# Fitting a minibinder to a Bet v I/Major latex protein domain

This site poses a mixed chemical problem. It offers nonpolar side chains to be covered, polar groups that need partners if they are buried, and a strand edge with backbone hydrogen bonds to satisfy. The target is a Bet v I/Major latex protein domain-containing protein from Pentapetalae, and the binder has 79 residues.

Target sequence: MGVVTYEMEVATAIPPAKMFKAFVLDSDNLIPKILPQAIKSVVILEGDGGAGTIKQVNFGEGSQFKSVKHRIDGIDLEKFAYSYTVVEGDALMNTLEKISNKIELEASPNGGSVCKSSSTYHTIGDIEIKEEHIKAGKEKAMGMFKAVEAHLLANPDAYN

Starting binder: GFDFDDDDFFLVAFLFMNSPAFKSFGAPLFLRFDFEEIKELKEDMFGMKADEYSISDNSLSLVFKKNGQVLKQRITRDN

The two are predicted to dock like this:
Amino acid sequence: MGVVTYEMEVATAIPPAKMFKAFVLDSDNLIPKILPQAIKSVVILEGDGGAGTIKQVNFGEGSQFKSVKHRIDGIDLEKFAYSYTVVEGDALMNTLEKISNKIELEASPNGGSVCKSSSTYHTIGDIEIKEEHIKAGKEKAMGMFKAVEAHLLANPDAYN
Amino acid sequence: GFDFDDDDFFLVAFLFMNSPAFKSFGAPLFLRFDFEEIKELKEDMFGMKADEYSISDNSLSLVFKKNGQVLKQRITRDN
């Protein structure tokens, strides 16, 4: 029925190979450590970590949802590109068929990276989203973002 | 490892908003809210006004700047 695309871009001084290793290749261990109220654990259900791998992402106590399953669609170490699709889970709310995601890291002239992402939300039929779910989603997202901010202020060297 | 500080605010926002937890929360907002409501949500979340923005019939673009970092966002809906 409908498609919504959400794109983001940010620059960092961190080189693209280091960014990709930390936040794409090693993220299953890293993200639960820095954002435990968002993500409790990630478990490989099928595959070896490459394209075709199915992962279950178990959400933390800050989420109103329990889990989703991701399929890895591609990993490109030369282009620092990663794509995956959310294919199952209560977080799709019977309003989404899937969420397709791409991340790409471009080298900057100064040695850092330009981090780019694109997410595409694929909807099922007519959308009925109750106001209470929207309000809860807003509050949870703000709460988790503030927790990340507080963690970084308290732990400036946490991920050396 | 990585050193994060106030100068990494938008990098952390980028990482959080690309997390599966946020994608699950964000979908209802992107599908239900008009673009002005989405802009206000982002401003509340970051505690600041957008430095640049544009709204058309089917897209919202936002630019936030803080401590030398620039975060760009674009939301597009099919027509």
């Amino acid at each position: 029925m409908g498609v919504v695309t959400y794109e983001m871009e940010v620059a960092t001084a961190i080189p693209p190979a280091k960014m990709f290793k930390a936040f794409v290749l090693d993220s299953d261990n890293l993200i639960p450590k820095i954002l435990p109220q968002a993500i409790k654990s990630v478990v490989i259900l099928e595959g070896d970590g490459g394209a075709g791998t199915i992962k279950q992402v178990n959400f933390g106590e800050g989420s109103q949802f329990k889990s989703v399953k991701h399929r890895i669609d591609g990993i490109d170490l030369e282009k620092f590109a990663y794509s995956y699709t959310v294919v199952e889970g209560d977080a799709l709310m019977n309003t989404l068929e899937k969420i397709s995601n791409k991340i790409e890291l471009e080298a900057s002239p100064n040695g850092g990276s330009v981090c780019k992402s694109s997410s595409t939300y694929h909807t099922i039929g007519d959308i009925e989203i109750k106001e209470e779910h929207i309000k809860a989603g807003k509050e949870k997202a703000m709460g988790m973002f503030k927790a990340v901010e507080a963690h970084l202020l308290a732990n400036p060297d946490a991920y050396n | 490892g990585f050193d994060f500080d106030d100068d990494d605010f938008f990098l952390v926002a980028f990482l959080f908003m690309n997390s599966p937890a946020f994608k699950s929360f964000g979908a209802p907002l992107f599908l239900r809210f008009d673009f002005e409501e989405i802009k206000e949500l982002k401003e509340d979340m970051f505690g600041m006004k957008a430095d640049e923005y544009s709204i058309s019939d089917n897209s919202l673009s936002l630019v936030f700047k803080k401590n030398g970092q620039v975060l760009k966002q674009r939301i597009t809906r099919d027509n």

Every structure and binding effect here is a computer prediction, and none is measured. Each round changes the parent sequence, meaning the best binder so far.

## Round 1: threonine in place of Phe46

Does threonine at binder position 46 leave binding intact? No, predicted binding is severely impaired. In the parent, this phenylalanine in the third helix rests against target Phe145. The variant cannot be placed reliably on the target, which suggests that small, polar threonine is a poor substitute for the ring.

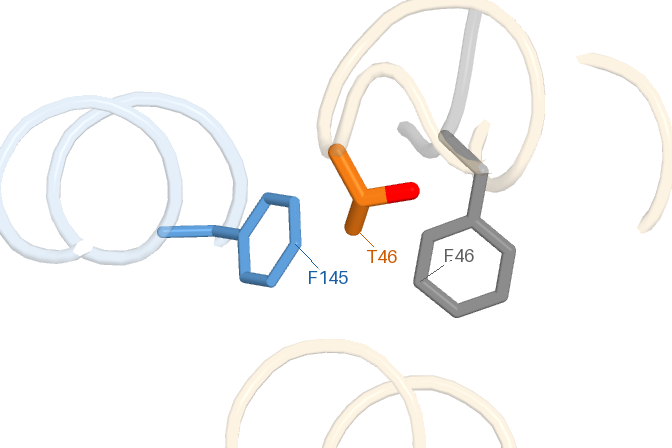
Threonine (orange) in place of Phe46 (gray) near target Phe145 (blue), with the variant overlaid on the parent's pose. Throughout, dashed lines are the polar contacts of just the one model drawn; some don't hold up in repeat predictions, and the text doesn't count them.

## Round 2: glutamate in place of Lys72

Can glutamate here be regarded as beneficial? No, it is predicted to be highly detrimental, and no dependable binding arrangement emerges. Binder Lys72, in the third strand, pairs its backbone with target Glu9 and lies against that residue. Glutamate could make the same backbone bonds, so the likely cost is trading a long, positive side chain for a negative one beside an acid.

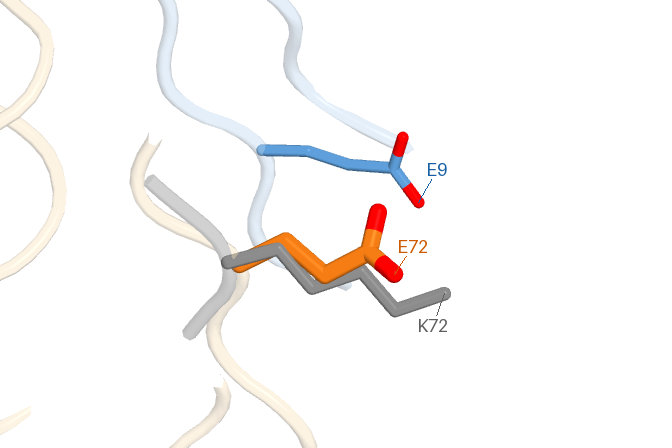
Glutamate in place of Lys72 near target Glu9, overlaid on the parent's pose.

## Round 3: serine in place of Leu31

Is the serine variant an improvement over the parent sequence? No, it is predicted to be on par. From the binder's second helix, Leu31 reaches target Val4, Leu96, Thr123 and Ile129, while serine keeps no lasting contact. Binder Phe30 picks up target Val4, which may partly compensate. The parent stays.

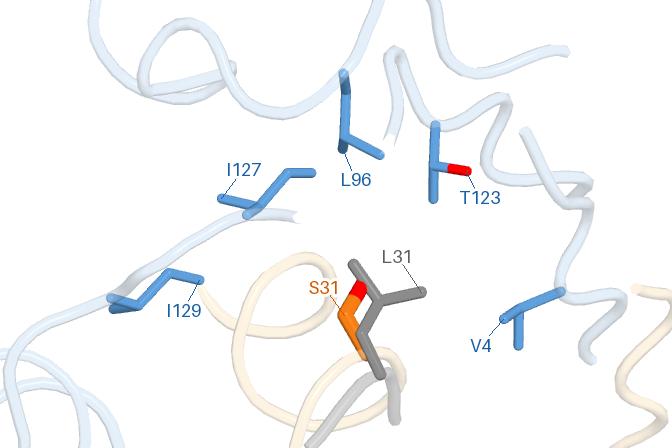
Serine in place of Leu31, with target Val4, Leu96, Thr123, Ile127 and Ile129.

## Round 4: isoleucine in place of Phe2, threonine in place of Ile75

Do these two changes leave binding intact? No, modelled binding suffers badly, and the binder's placement becomes uncertain. Binder Phe2, in the opening loop, has no consistent partner in this parent, whereas Ile75 in the third strand leans on target Tyr6. Losing that nonpolar contact is a plausible cause, but the changes are not tested separately.

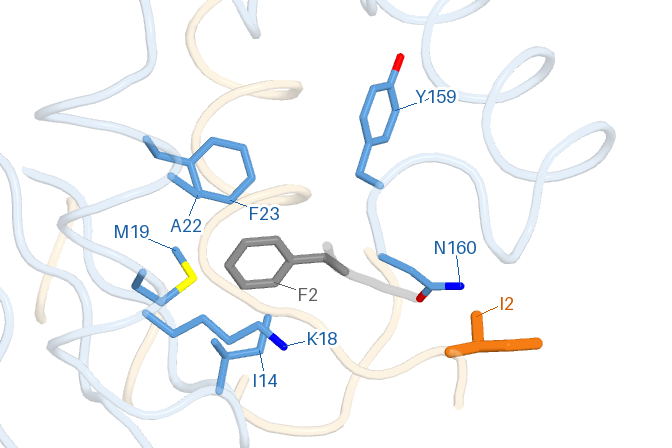
Isoleucine in place of Phe2, overlaid on the parent's pose, with target residues including Ile14, Phe23 and Tyr159.

## Round 5: phenylalanine in place of Leu11, glutamate in place of Leu41

Can this pair be regarded as beneficial? No, it is expected to do great harm, and it yields no trustworthy pose. Binder Leu11, in the first helix, meets target Thr12 and Met19, and Leu41, in the third, lies along target Lys138. A ring might crowd the first spot, while glutamate gives up nonpolar surface at the second, even with a positive charge nearby. Either could be responsible.

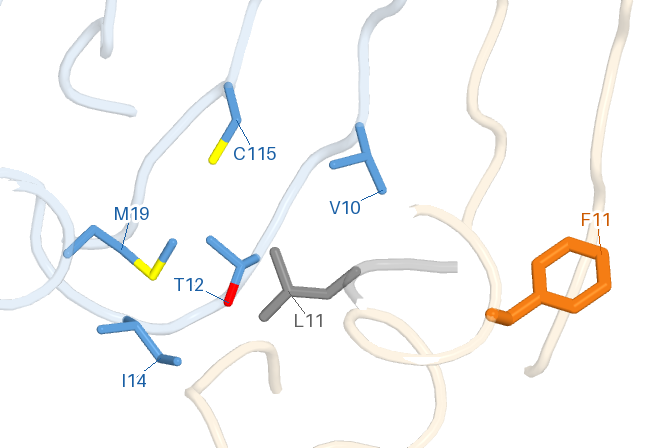
Phenylalanine in place of Leu11, overlaid on the parent's pose, with target Val10, Thr12, Ile14, Met19 and Cys115.

## Round 6: isoleucine in place of Phe14

Is the isoleucine variant an improvement? No, it is a large predicted step backward, with no reliable fit to the target. From the binder's first helix, Phe14 spreads across target strand residues Met8, Val10, Cys115, Lys116 and Ser117. Isoleucine is also hydrophobic, so the ring's reach and flat shape probably matter.

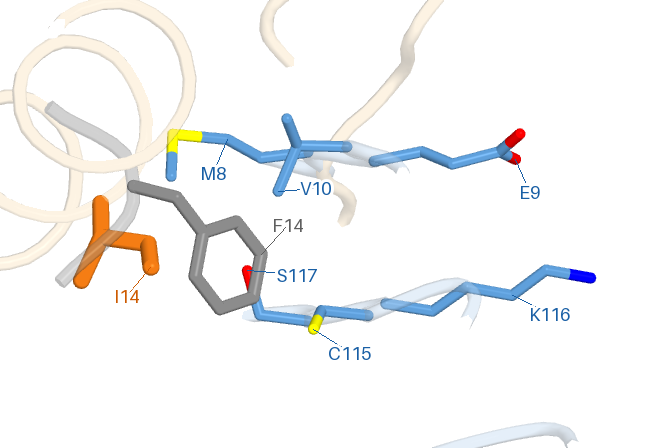
Isoleucine in place of Phe14, overlaid on the parent's pose, with target Met8 to Val10 and Cys115 to Ser117.

## Round 7: phenylalanine in place of Ala21, glutamine in place of Lys23

Do these changes in the second helix leave binding intact? Yes, and they are predicted to improve it. Binder Ala21 touches target Ala38 and Phe59. The new ring keeps Ala38, leaves Phe59, and reaches Gly62, Ser63, Lys140 and Met144. Glutamine preserves the lysine's hydrogen bonds to target Asn101 and Ser119 and adds contact with Ile99.

Filling spare room may help, as may keeping hydrogen bonds without having to bury a charge, but neither change can take sole credit. Both are carried forward into the new parent sequence.

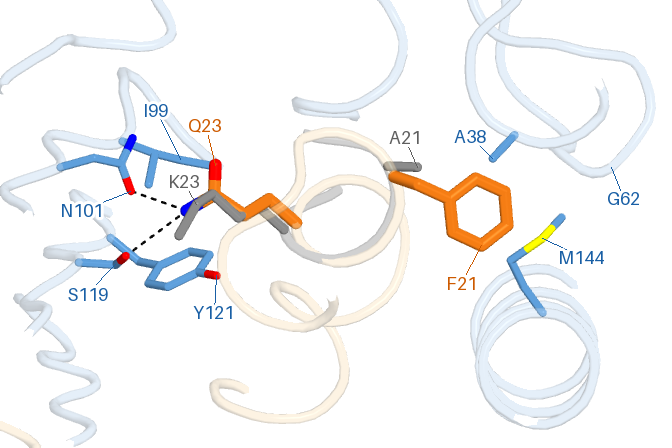
Phenylalanine in place of Ala21 and glutamine in place of Lys23, with target Ala38, Gly62, Ile99, Asn101, Ser119, Tyr121 and Met144.

## Round 8: leucine in place of Phe10, asparagine in place of Phe16

Can these changes in the first helix be regarded as beneficial? No, they are computed to be strongly detrimental. Leucine sits more firmly against target Val10 than binder Phe10 does. However, binder Phe16 covers target Ala141, Met144 and Phe145, and asparagine abandons them, merely grazing target Tyr6 and Met8. Uncovering that hydrophobic helix face is the likelier cause, though it is not isolated.

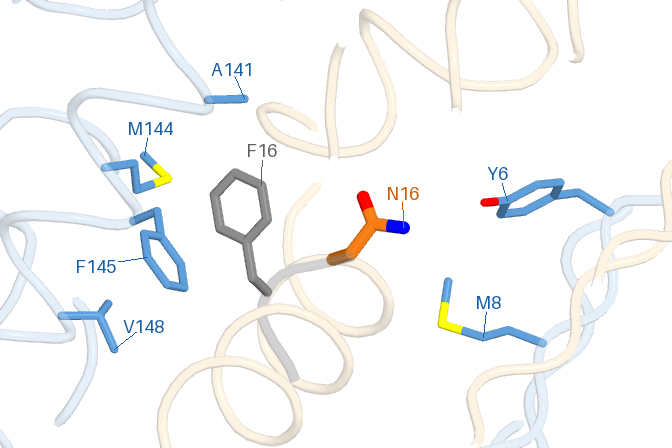
Asparagine in place of Phe16, with target Tyr6, Met8, Ala141, Met144, Phe145 and Val148.

## Round 9: phenylalanine in place of Asp3

Is this variant an improvement over the parent sequence? No, the prediction puts them level. Binder Asp3 only brushes target Pro156, Asp157 and Asn160, and phenylalanine settles against the first two. Added contact between these terminal loops seems to be worth little, and the change is not kept.

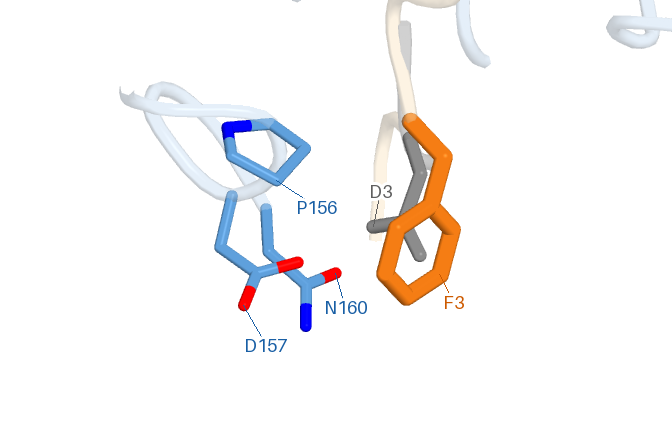
Phenylalanine in place of Asp3, with target Pro156, Asp157 and Asn160.

## Round 10: leucine in place of Ala13

Does leucine at position 13 leave binding intact? No, it impairs predicted binding. Both side chains meet target Phe145 from the binder's first helix, so the extra bulk finds no new partner. Binder Met17 also loses target Tyr6, and binder Gln69 loses target Val10. Leucine may be nudging a close fit out of alignment.

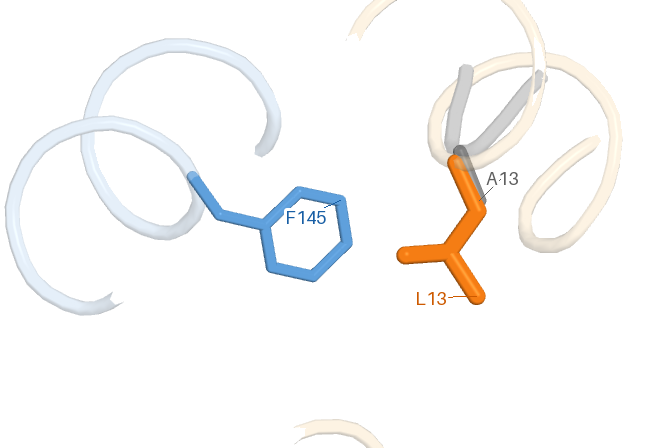
Leucine in place of Ala13, beside target Phe145.

## Round 11: glutamine in place of Leu31, asparagine in place of Lys72

Can this pair be regarded as beneficial? No, it is predicted to be very damaging, leaving the binder without a credible pose. In the parent, Leu31 contacts target Val4, Leu96 and Thr123, and Lys72 pairs with target Glu9. Since the earlier parent tolerates serine at 31 but not glutamate at 72, suspicion falls on losing the lysine, although glutamine could contribute.

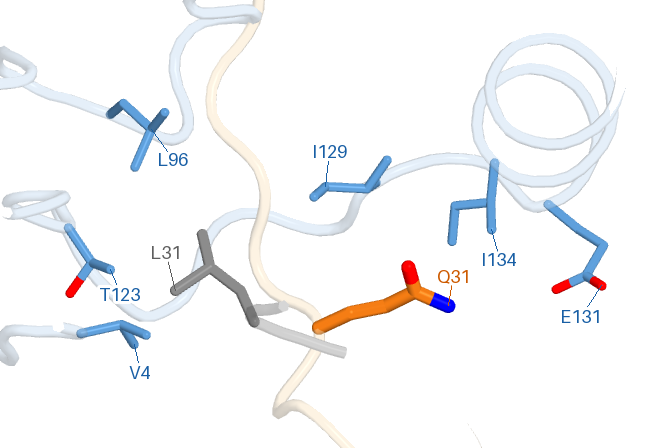
Glutamine in place of Leu31, overlaid on the parent's pose, with target residues including Val4, Leu96 and Thr123.

## Round 12: asparagine in place of Asp3, leucine in place of Phe33

Is this variant an improvement? No, its modelled binding is about the same. Asparagine gives up the aspartate's faint contacts with the target's tail. In the loop after the binder's second helix, Phe33 touches target Ile134, whereas leucine meets Lys138. These loop contacts appear adaptable, and the parent stays.

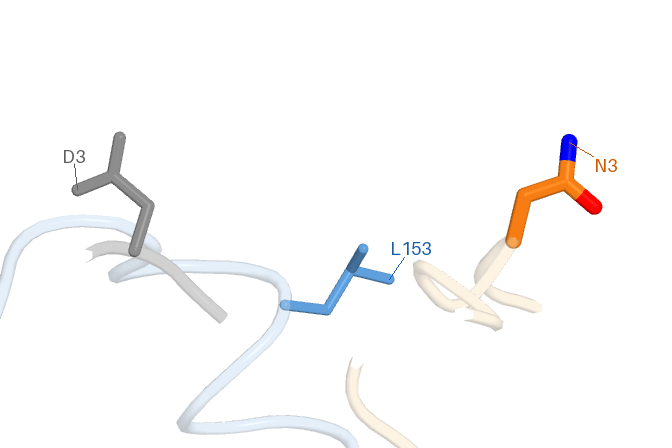
Asparagine in place of Asp3, with target Leu153 and the parent overlaid on the variant's pose.

## Round 13: phenylalanine in place of Leu71

Does phenylalanine at position 71 leave binding intact? Yes, predicted binding is essentially untouched. Binder Leu71, in the third strand, contacts target Met8, and the ring extends this to Glu9 and Val10. Binder Gln73 meanwhile loses Met8, perhaps offsetting the gain. Leucine is retained.

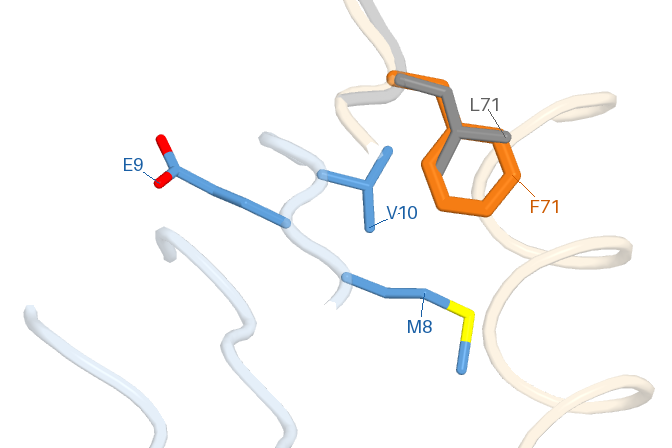
Phenylalanine in place of Leu71, with target Met8, Glu9 and Val10.

## Round 14: methionine in place of Pro28

Can methionine here be regarded as beneficial? Yes, it is predicted to help. Binder Pro28, in the second helix, touches only target Ile129. Methionine keeps that contact and reaches target Phe65, Met93 and Ile134. Its long, flexible side chain probably fills this hydrophobic cluster better, and removing proline may also steady the helix. Methionine joins Phe21 and Gln23 in the parent sequence.

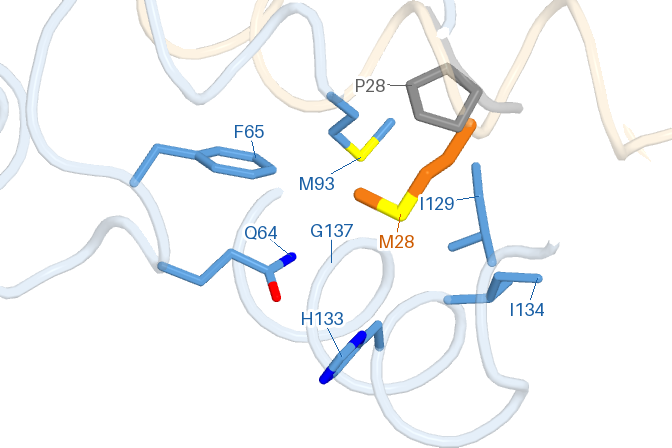
Methionine in place of Pro28, with target residues including Phe65, Met93, Ile129 and Ile134.

## Round 15: tyrosine in place of Leu11

Is the tyrosine variant an improvement over the new parent? No, it is a predicted step backward. Tyrosine keeps the leucine's contact with target Met19 but trades Thr12 for Ile14, and binder Phe4 loses target Phe23. The site may be shaped for compact leucine, with other side chains disturbing its neighbors.

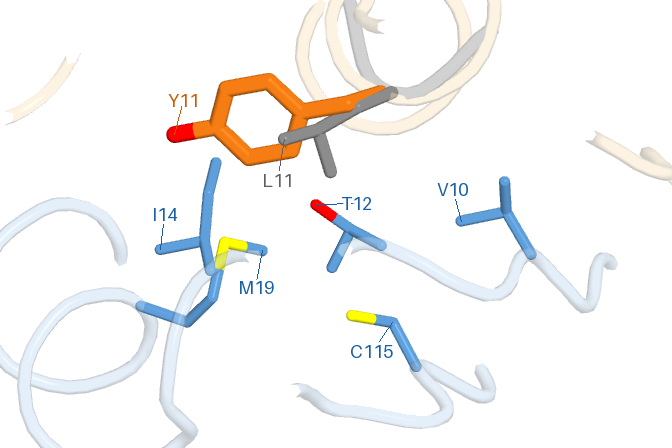
Tyrosine in place of Leu11, with target Val10, Thr12, Ile14, Met19 and Cys115.

## Round 16: leucine in place of Phe14, histidine in place of Leu71

Do these changes leave binding intact? No, computed binding falls sharply. Leucine at 14 holds target Val10 and Cys115 but loses Met8, Lys116 and Ser117. Histidine at 71 keeps target Met8 and adds Val10. The shrunken coverage at 14 fits the result with isoleucine there, although a polar ring at 71 may share the blame.

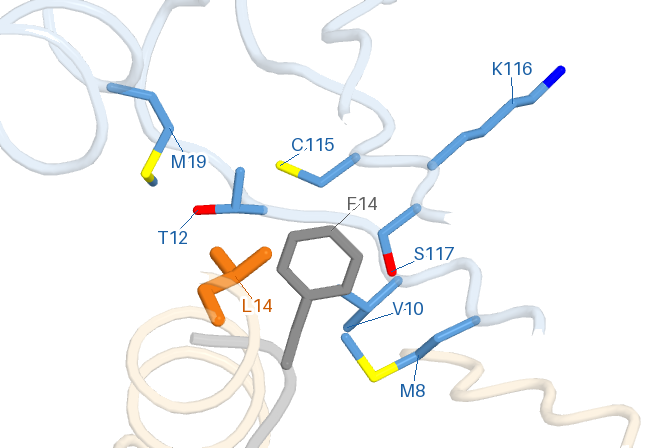
Leucine in place of Phe14, with target residues including Met8, Val10, Cys115, Lys116 and Ser117.

## Round 17: tryptophan in place of Leu71

Can tryptophan here be regarded as beneficial? No, it is predicted to be detrimental. Like leucine, it contacts only target Met8, while nearby binder Gln69 loses target Val10. Given that phenylalanine is tolerated, the double ring may exceed the available room.

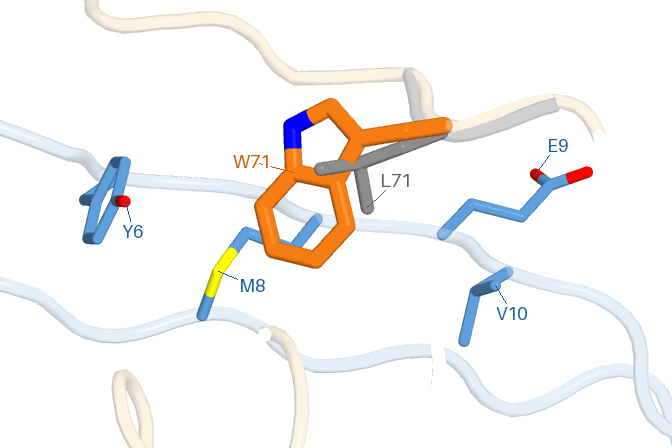
Tryptophan in place of Leu71, with target Tyr6, Met8, Glu9 and Val10.

## Round 18: methionine in place of Leu11, serine in place of Asp78

Is this variant an improvement? No, it is expected to bind less well than the parent. Methionine adds target Val10 and Cys115 to the leucine's partners, Thr12 and Met19. At the end of the binder's third strand, serine keeps the backbone pairing with target Val3 but no longer nestles against it. Binder Phe2 also loses a backbone hydrogen bond to target Asn160. The contacts do not reveal which change is costly.

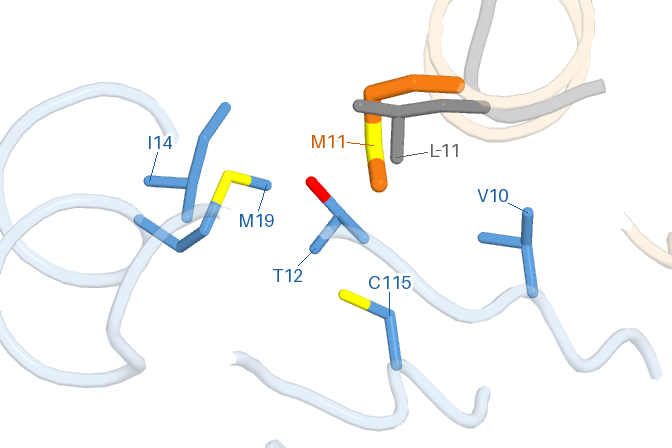
Methionine in place of Leu11, with target Val10, Thr12, Ile14, Met19 and Cys115.

## The resulting design

The best design overall comes from round 14, with phenylalanine in place of Ala21, glutamine in place of Lys23 and methionine in place of Pro28. It is predicted to bind far better than the starting binder, and its interface is modelled with confidence.

Final binder: GFDFDDDDFFLVAFLFMNSPFFQSFGAMLFLRFDFEEIKELKEDMFGMKADEYSISDNSLSLVFKKNGQVLKQRITRDN

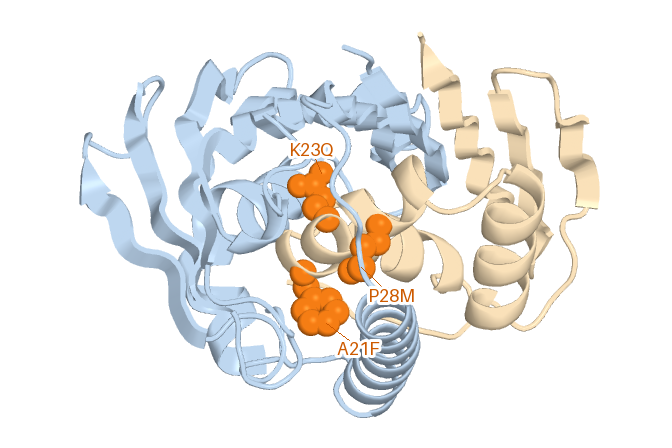
The whole final complex, with the target in pale blue, the binder in pale orange and the changed side chains as orange spheres.

## What this target wants from a binder

The predictions favor aromatic rings at binder position 14, across the target's strands, and at 46, against target Phe145. They also support Phe16 on the same target helix, though it is changed only in a pair. In the binder's second helix, they favor a long hydrophobic side chain at 28, among target Phe65, Met93, Ile129 and Ile134. A ring at 21 combined with glutamine at 23, bonded to target Asn101 and Ser119, is also preferred.

Along the strand edge, the modelled interface pairs binder residues 72, 74, 76 and 78 with target Glu9, Glu7, Thr5 and Val3. Lysine is the favored side chain at 72, and an acid there is best avoided.

The predictions discourage extra bulk in close quarters: they prefer alanine at 13, leucine at 11, and nothing larger than phenylalanine at 71. Positions 3, 31 and 33 accept some substitutions without a predicted gain. Added contact is therefore no guarantee of better predicted binding, and a larger side chain seems most useful where it reaches unfilled hydrophobic space.